# Editing a minibinder against a Sulfopaludibacter CaMKII association-domain protein

The target is a calcium/calmodulin-dependent protein kinase II association-domain-containing protein from unclassified Candidatus Sulfopaludibacter.

Target sequence: MTKIMAACAVAALLSGDLAAADSDAGIAREIVAIERRVMDGWQKGDPGPALETSDREITYFHIMTDRRLDGLPALRALYEPYRGTPLFDRYEMLDPKVQVCGDVAVLTYNFVRRNGTAESRWNATQVYQRKKEGWRVIHSHWSMTRPAA

Starting binder: FSKEFWEELGELLRKYGDLLKEVEEIGGKDKKERKKKIIDMADLAELAYTLLWKEYNKKKEHSKEEEEDYENIEKGLHKLYKLVPELIAQ

Structure prediction before any mutation:
């Protein structure tokens, strides 16, 4: 175990750590950008970006359905009827956080949407996975934020 | 539950019912306006949930009657919310 082997081991660790850190930060920016494009779509009455970002085998929880939806065909059936009418006129993604683990990234945020003076607040969990075509949502969970007393 | 809560909930439910009547009256005449009103119905149901949770969370402990009232109101609001995707799909 010479000085050359020790230097190679250190360089490999540093390269791996730096690559992971850059990859994680870059992945986080990319995932948040995708999510904003999805929300901008909804703001324009276009579910297209949401559906295009959804994996074929997506699973989905939302209060508007009785149980988990399974698969893109079911999600499309839920989303497509909204086409042509904005879901909201303003939104905020509050404090988005991305936790990267290999080819999976978990995005969580608090979401505020507004229509005129009506405002609602949501907790969002979006599980993304890297596919050949890019990052796709494999699981989506929405719940309304419960206000404190 | 407070008198104020019942009055506010009643107002939200009245507005929801008015919108539903308008949605039915529009029918196929203006699909964009119809969809907007259906989305407004969802907003009202979401406000009613928020109102319910704020009222219920004012206390840490509840009587049996209060628990039953909460469950019954929540179930009703859930039915009202689920009507939205049914109407929008028409």
């Amino acid at each position: 175990m010479t000085k050359i082997m020790a230097a190679c081991a250190v360089a490999a660790l540093l390269s791996g750590d730096l690559a992971a850190a850059d990859s994680d930060a870059g992945i986080a920016r990319e995932i948040v950008a995708i999510e904003r494009r999805v929300m901008d779509g909804w703001q324009k009455g276009d579910p297209g970006p949401a559906l295009e970002t959804s994996d074929r085998e997506i699973t989905y929880f939302h209060i508007m359905t009785d149980r988990r939806l399974d698969g893109l065909p079911a999600l499309r059936a839920l989303y497509e009827p909204y086409r042509g009418t904005p879901l909201f006129d303003r939104y905020e993604m509050l404090d988005p956080k991305v936790q990267v683990c290999g080819d999976v990234a978990v995005l969580t945020y608090n979401f505020v949407r507004r229509n005129g003076t009506a405002e609602s607040r949501w907790n969002a969990t979006q599980v993304y996975q890297r596919k050949k075509e890019g990052w796709r949502v494999i699981h989506s969970h929405w719940s309304m934020t419960r206000p404190a007393a | 539950f407070s008198k104020e809560f019942w009055e506010e909930l009643g107002e939200l439910l009245r507005k929801y019912g008015d919108l539903l009547k308008e949605v039915e009256e529009i029918g196929g005449k203006d699909k964009k306006e119809r969809k907007k009103k259906i989305i407004d119905m969802a907003d009202l149901a979401e406000l009613a949930y928020t109102l319910l949770w704020k009222e219920y969370n004012k206390k840490k402990e509840h009587s049996k009657e209060e628990e039953e009232d909460y469950e019954n109101i929540e179930k009703g609001l859930h039915k009202l919310y689920k009507l939205v995707p049914e109407l929008i799909a028409q």

All structures and outcomes here come from computation, not from measurement.

## Y70D and I88M

In the Y70D/I88M variant, the predicted interaction with the target was greatly weakened. In the binder's third helix, Tyr70 had hydrogen-bonded to the target's Arg146, and Ile88 had rested against the target's Pro81 and Tyr82. The variant could not be placed reliably on the target, so contacts could not show which edit hurt. The starting design remained the current lead.

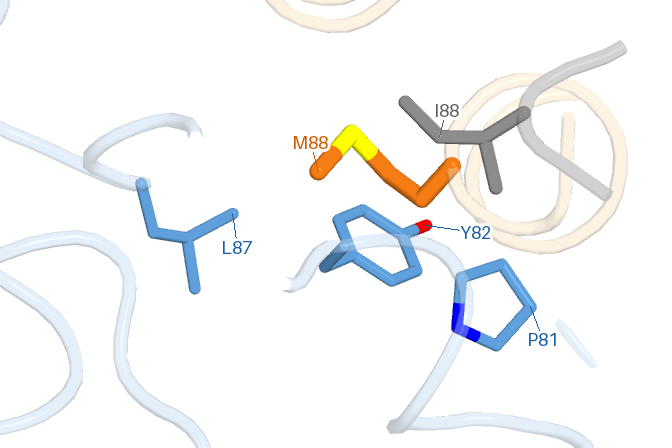
I88M overlaid on the earlier pose near Pro81, Tyr82 and Leu87, with the old side chain gray, the new one orange and target residues blue. Only one of the repeated predictions is pictured each time, with dashes for its possible hydrogen bonds; some don't hold up in repeat predictions, and the text doesn't count them.

## I39Y

The I39Y variant showed far poorer predicted binding and was dropped. Ile39, in the binder's second helix, had nestled against Thr85 and Leu87 in a target loop. No trustworthy binding mode emerged with tyrosine, whose rigid ring and polar tip may have been hard to accommodate there.

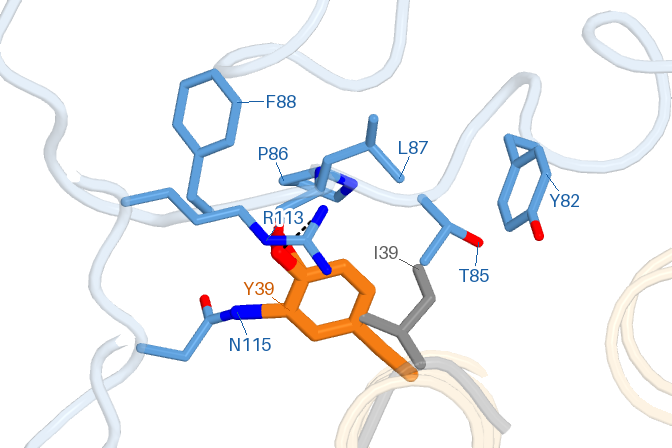
I39Y near the target's Tyr82, Thr85 and Leu87.

## K35L

With K35L in place, the binder was predicted to fall far behind the current lead, which stayed. Lys35, in the second helix, had hydrogen-bonded to the backbone of the target's Pro81 and Arg83 while lying against Thr85. Leucine's side chain cannot donate hydrogen bonds, which may be why the model found no convincing placement.

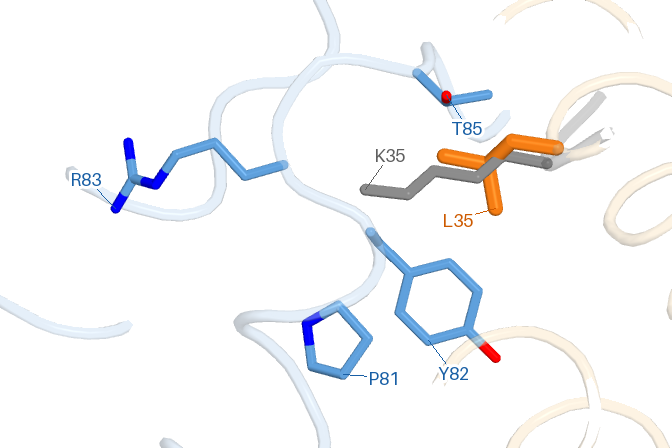
K35L beside the target's Pro81, Arg83 and Thr85.

## I39M and I88M

Pairing I39M with I88M was likely an improvement, according to the model, and this variant became the current lead. Binder position 39 traded the target's Thr85 for Tyr82 and kept Leu87, while position 88 traded Pro81 for Thr85 and kept Tyr82. Flexible, unbranched methionines may fit around that tyrosine better than isoleucines, though neither edit was tested alone.

The gain came despite lost hydrogen bonds from the binder's Lys35 to the target's Arg83 and from Asp43 to the target's Asn115, the latter reappearing in later models. It also cast suspicion on Y70D for the earlier setback.

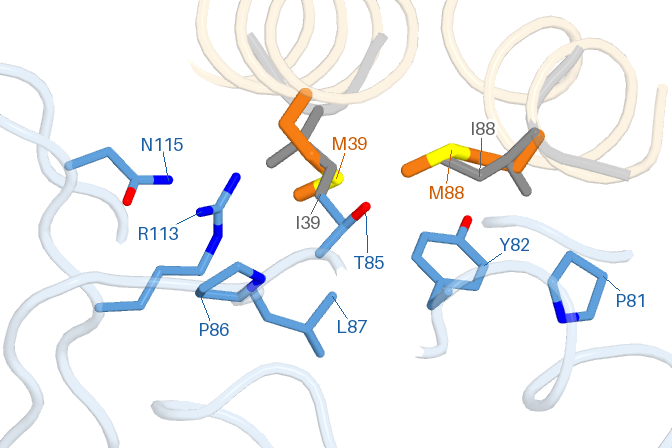
I39M and I88M around the target's Pro81, Tyr82, Thr85 and Leu87.

## A42M

In the A42M variant, the modelled interaction was strengthened, and the edit was carried forward. Ala42, in the binder's second helix, had made no lasting contact. Methionine just grazed Arg113 on a target strand, and the binder's Met39 picked up the target's Thr85. The longer side chain may have filled spare room, but such light contact explains little.

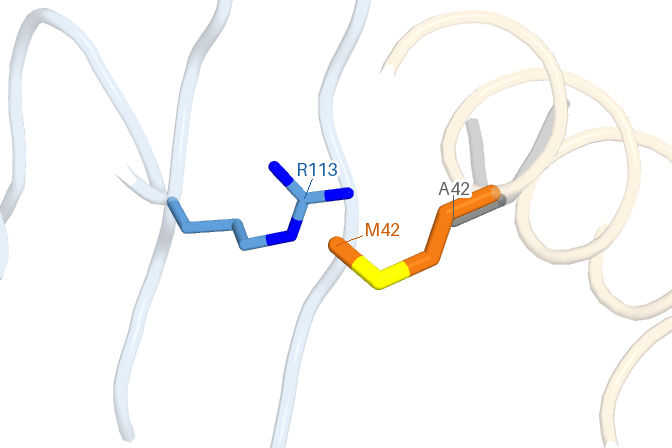
A42M next to the target's Arg113.

## K35E and K58A

The K35E/K58A variant showed poorer predicted binding and was set aside. The binder's Glu35 hydrogen-bonded to the target's Thr85 but gave up lysine's bond to the Pro81 backbone, as expected of a carboxylate, which cannot donate to a carbonyl. Met39 also lost the target's Leu87. At the end of the second helix, K58A removed only a faint contact with the target's Ala149, making position 35 the likelier cause.

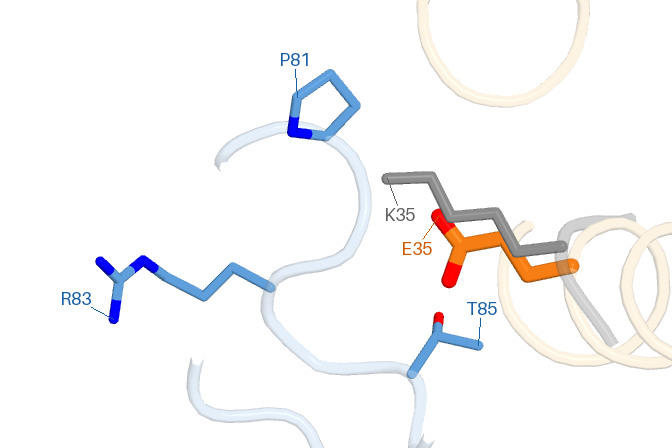
K35E near the target's Pro81, Arg83 and Thr85.

## K35W and Y70F

With K35W and Y70F in place, the binder was predicted to underperform the current lead by a wide margin, and neither edit was kept. Tryptophan replaced the amine that bonded to the target's Pro81 backbone with a bulky ring. Phenylalanine removed the hydroxyl that had reached the target's Arg146 in the starting design. The modelled complex was too uncertain to separate their effects.

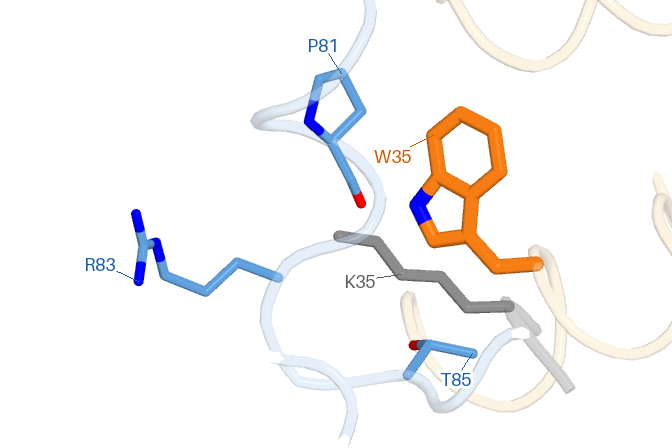
K35W near the target's Pro81, Arg83 and Thr85.

## M42R and N57D

M42R with N57D was a predicted improvement, giving a new current lead. The binder's Arg42 hydrogen-bonded to the target's Leu87 backbone and lay against Arg113, despite their shared positive charge. Farther along the second helix, Asn57 had bonded to the target's Pro147 backbone and touched Ala149, whereas Asp57 formed a salt bridge with Arg146.

Either new polar link could account for the gain. Together they apparently outweighed the contacts lost between Met39 and the target's Thr85 and Leu87, and the loosening of Glu46 against the target's Ser120.

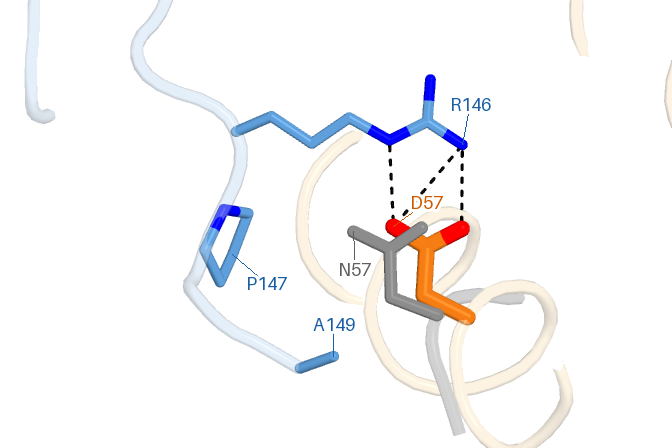
N57D with the target's Arg146, Pro147 and Ala149.

## E71R and A89R

In the E71R/A89R variant, the predicted interaction was essentially preserved, and the current lead stayed. Both positions lie in the binder's third helix. Position 71 had no persistent target contact with either charge. Arg89 leaned more fully on the target's Pro81 than alanine had, but extra contact at this edge seemed to add little.

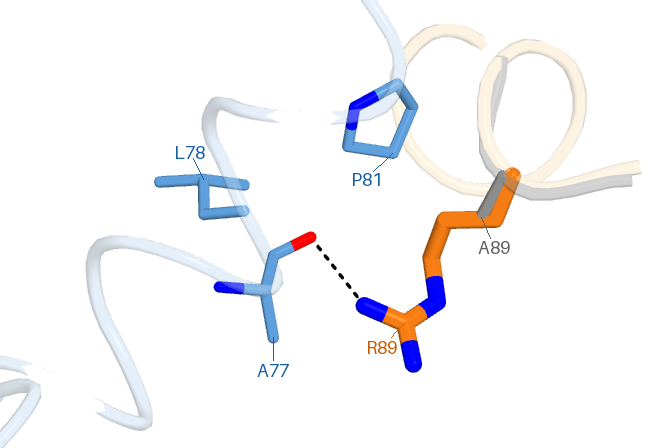
A89R near the target's Ala77, Leu78 and Pro81.

## K32F and R42K

The K32F/R42K variant showed poorer modelled binding and was not kept. Binder position 32, in the second helix, stayed clear of the target before and after. Lys42 lost arginine's bond to the target's Leu87 backbone and its snug contact with Arg113, yet remained near that positive charge. It plausibly kept the repulsion without the benefits of arginine's flat, hydrogen-bonding tip, although K32F may also have contributed.

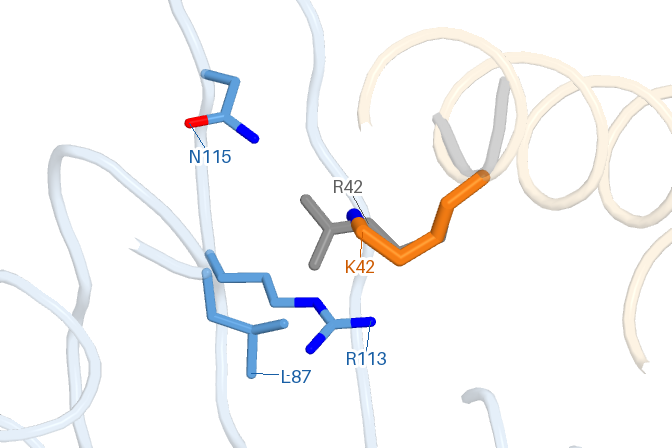
R42K among the target's Leu87, Arg113 and Asn115.

## K35L and E46I

With K35L and E46I in place, the binder was predicted to trail far behind the current lead, and both edits were discarded. Glu46, midway along the second helix, had formed a salt bridge with the target's Arg113, hydrogen-bonded to Ser120 and touched Trp122 and Met144. Isoleucine offered only nonpolar contact with Ser120 and Met144.

Leu35 lost the bond to the target's Pro81 and only skimmed Thr85, while the binder's Asp43 lost its bond to Asn115. Since K35L had already fared badly alone, E46I's share was unclear.

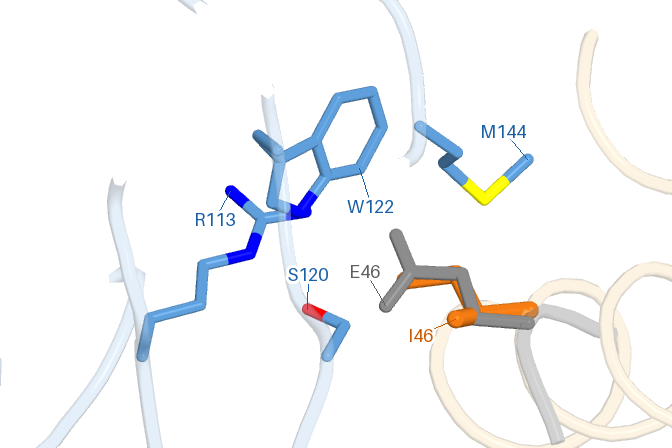
E46I facing the target's Arg113, Ser120, Trp122 and Met144.

## Y81E and K82R

Y81E with K82R was likely a wash in the predictions, leaving the current lead unchanged. In the binder's third helix, Tyr81 had covered the target's His62, Ile63, Met64 and Trp122, but glutamate retained only Ile63. Lys82 had touched the target's Met64 and formed a salt bridge with Asp66. Arginine lay against Thr65 and Asp66 without that bridge. The contacts do not explain why these losses cost so little.

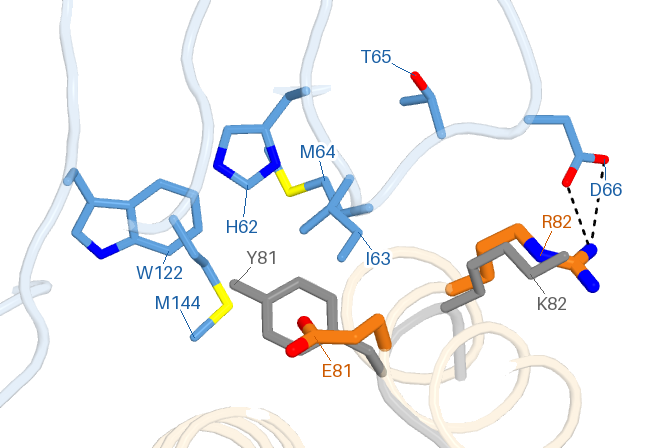
Y81E and K82R along the target's loop from His62 to Asp66.

## D43Y and D57G

In the D43Y/D57G variant, the computed interaction was weakened, so the current lead held. In the binder's second helix, Asp43 had bonded to the target's Asn115 and touched Ala118. Tyrosine spread across a wider strand surface and hydrogen-bonded to Arg113 and the Leu87 backbone. It seemed to displace the binder's Arg42, which left those residues for the target's Tyr82.

Gly57 gave up the salt bridge to the target's Arg146, and glycine also tends to destabilize helices. Either edit could have been responsible.

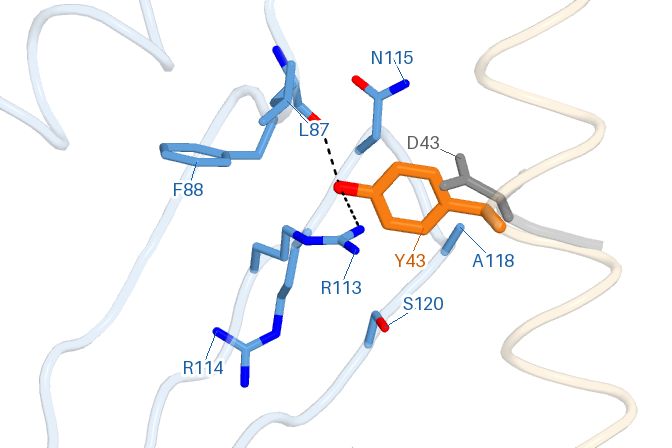
D43Y among the target's Leu87, Arg113, Asn115, Ala118 and Ser120.

## E46D and M88K

The E46D/M88K variant showed much poorer predicted binding and was dropped. The binder's shorter Asp46 kept the salt bridge with the target's Arg113 but lost the hydrogen bond to Ser120 and the contacts with Trp122 and Met144. Lys88 still touched the target's Pro81 and Tyr82, as methionine had in the current lead, and bonded to Thr85.

Meanwhile, the binder's Lys35 left Pro81 and Thr85 for the Arg83 backbone. Lost reach at position 46 and an added charge near Lys35 were both plausible causes.

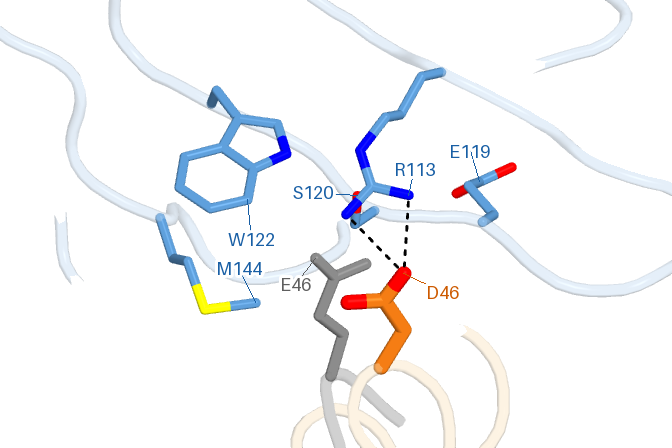
E46D near the target's Arg113, Ser120, Trp122 and Met144.

## M39F and W53Y

With M39F and W53Y in place, the binder was predicted to underperform the current lead, and neither edit advanced. Phe39 extended beyond methionine's contact with the target's Tyr82 to Thr85, Pro86 and Leu87. Also in the second helix, Tyr53 kept tryptophan's contacts with the target's Arg146 and Pro147 but lost Met144.

The smaller ring at position 53 may have covered too little. Alternatively, as I39Y suggested, a ring at position 39 may fit awkwardly however much it touches.

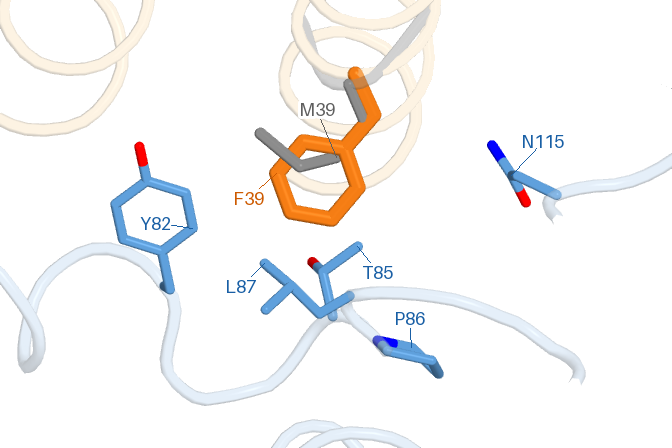
M39F against the target's Tyr82, Thr85, Pro86 and Leu87.

## K32R

K32R was predicted to make little difference and was not carried forward. The binder's Lys32 had no regular partner on the target, while arginine reached the backbone of the target's Gly84. A hydrogen bond at the rim competes with water, which may explain the lack of benefit.

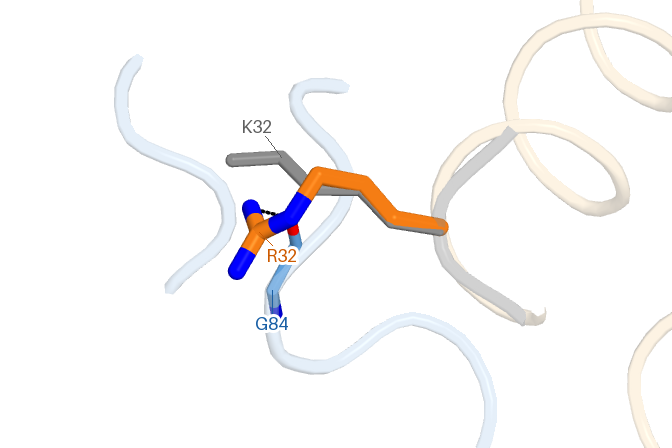
K32R with the target's Gly84.

## The resulting design

The best design came from the M42R/N57D variant and differed from the start by I39M, A42R, N57D and I88M. Its predicted binding was far better than the starting design's, and its interface was modelled with confidence.

Final binder: FSKEFWEELGELLRKYGDLLKEVEEIGGKDKKERKKKIMDMRDLAELAYTLLWKEYDKKKEHSKEEEEDYENIEKGLHKLYKLVPELMAQ

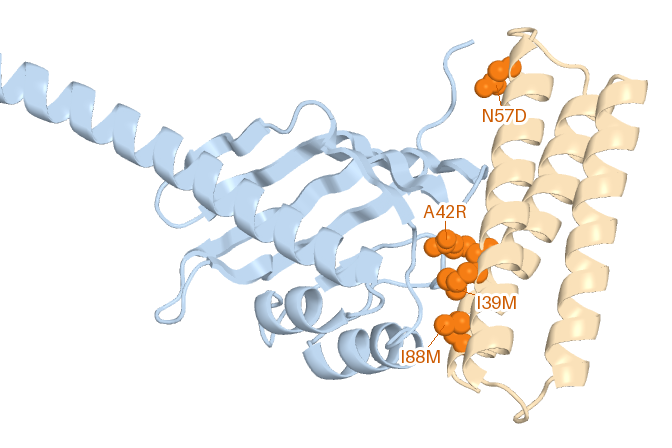
The whole final complex, with the target pale blue, the binder pale orange and the changed side chains as orange spheres.

## What this target wants from a binder

Around the target's Pro81 to Leu87, the predictions favored lysine at binder position 35, where it bonded to the backbone. Every variant replacing it fared worse. They also favored flexible methionines at 39 and 88, gained as a pair, against the target's Tyr82.

On the target's strands, the favored arrangement had Glu46 long enough to engage Arg113, Ser120 and Trp122, with Asp43 bonding to Asn115. Beside them, Arg42 reached the target's Leu87 backbone. Toward the target's tail, the predictions favored Trp53's broad ring over Met144 to Pro147 and an acidic Asp57 opposite Arg146.

The binder's Tyr49, His78, Tyr81, Lys82 and Pro85 covered the target's loop from His62 to Asp66, though positions 81 and 82 tolerated a joint change. Arginines at 32, 71 and 89 brought no predicted gain.

The predictions argued most directly against leucine at 35 and tyrosine at 39. From paired edits, they also cautioned against lysine at 42 or 88, a shorter or nonpolar residue at 46, glycine at 57, and replacing Trp53 or Tyr70. Touching more target residues did not by itself improve predicted binding.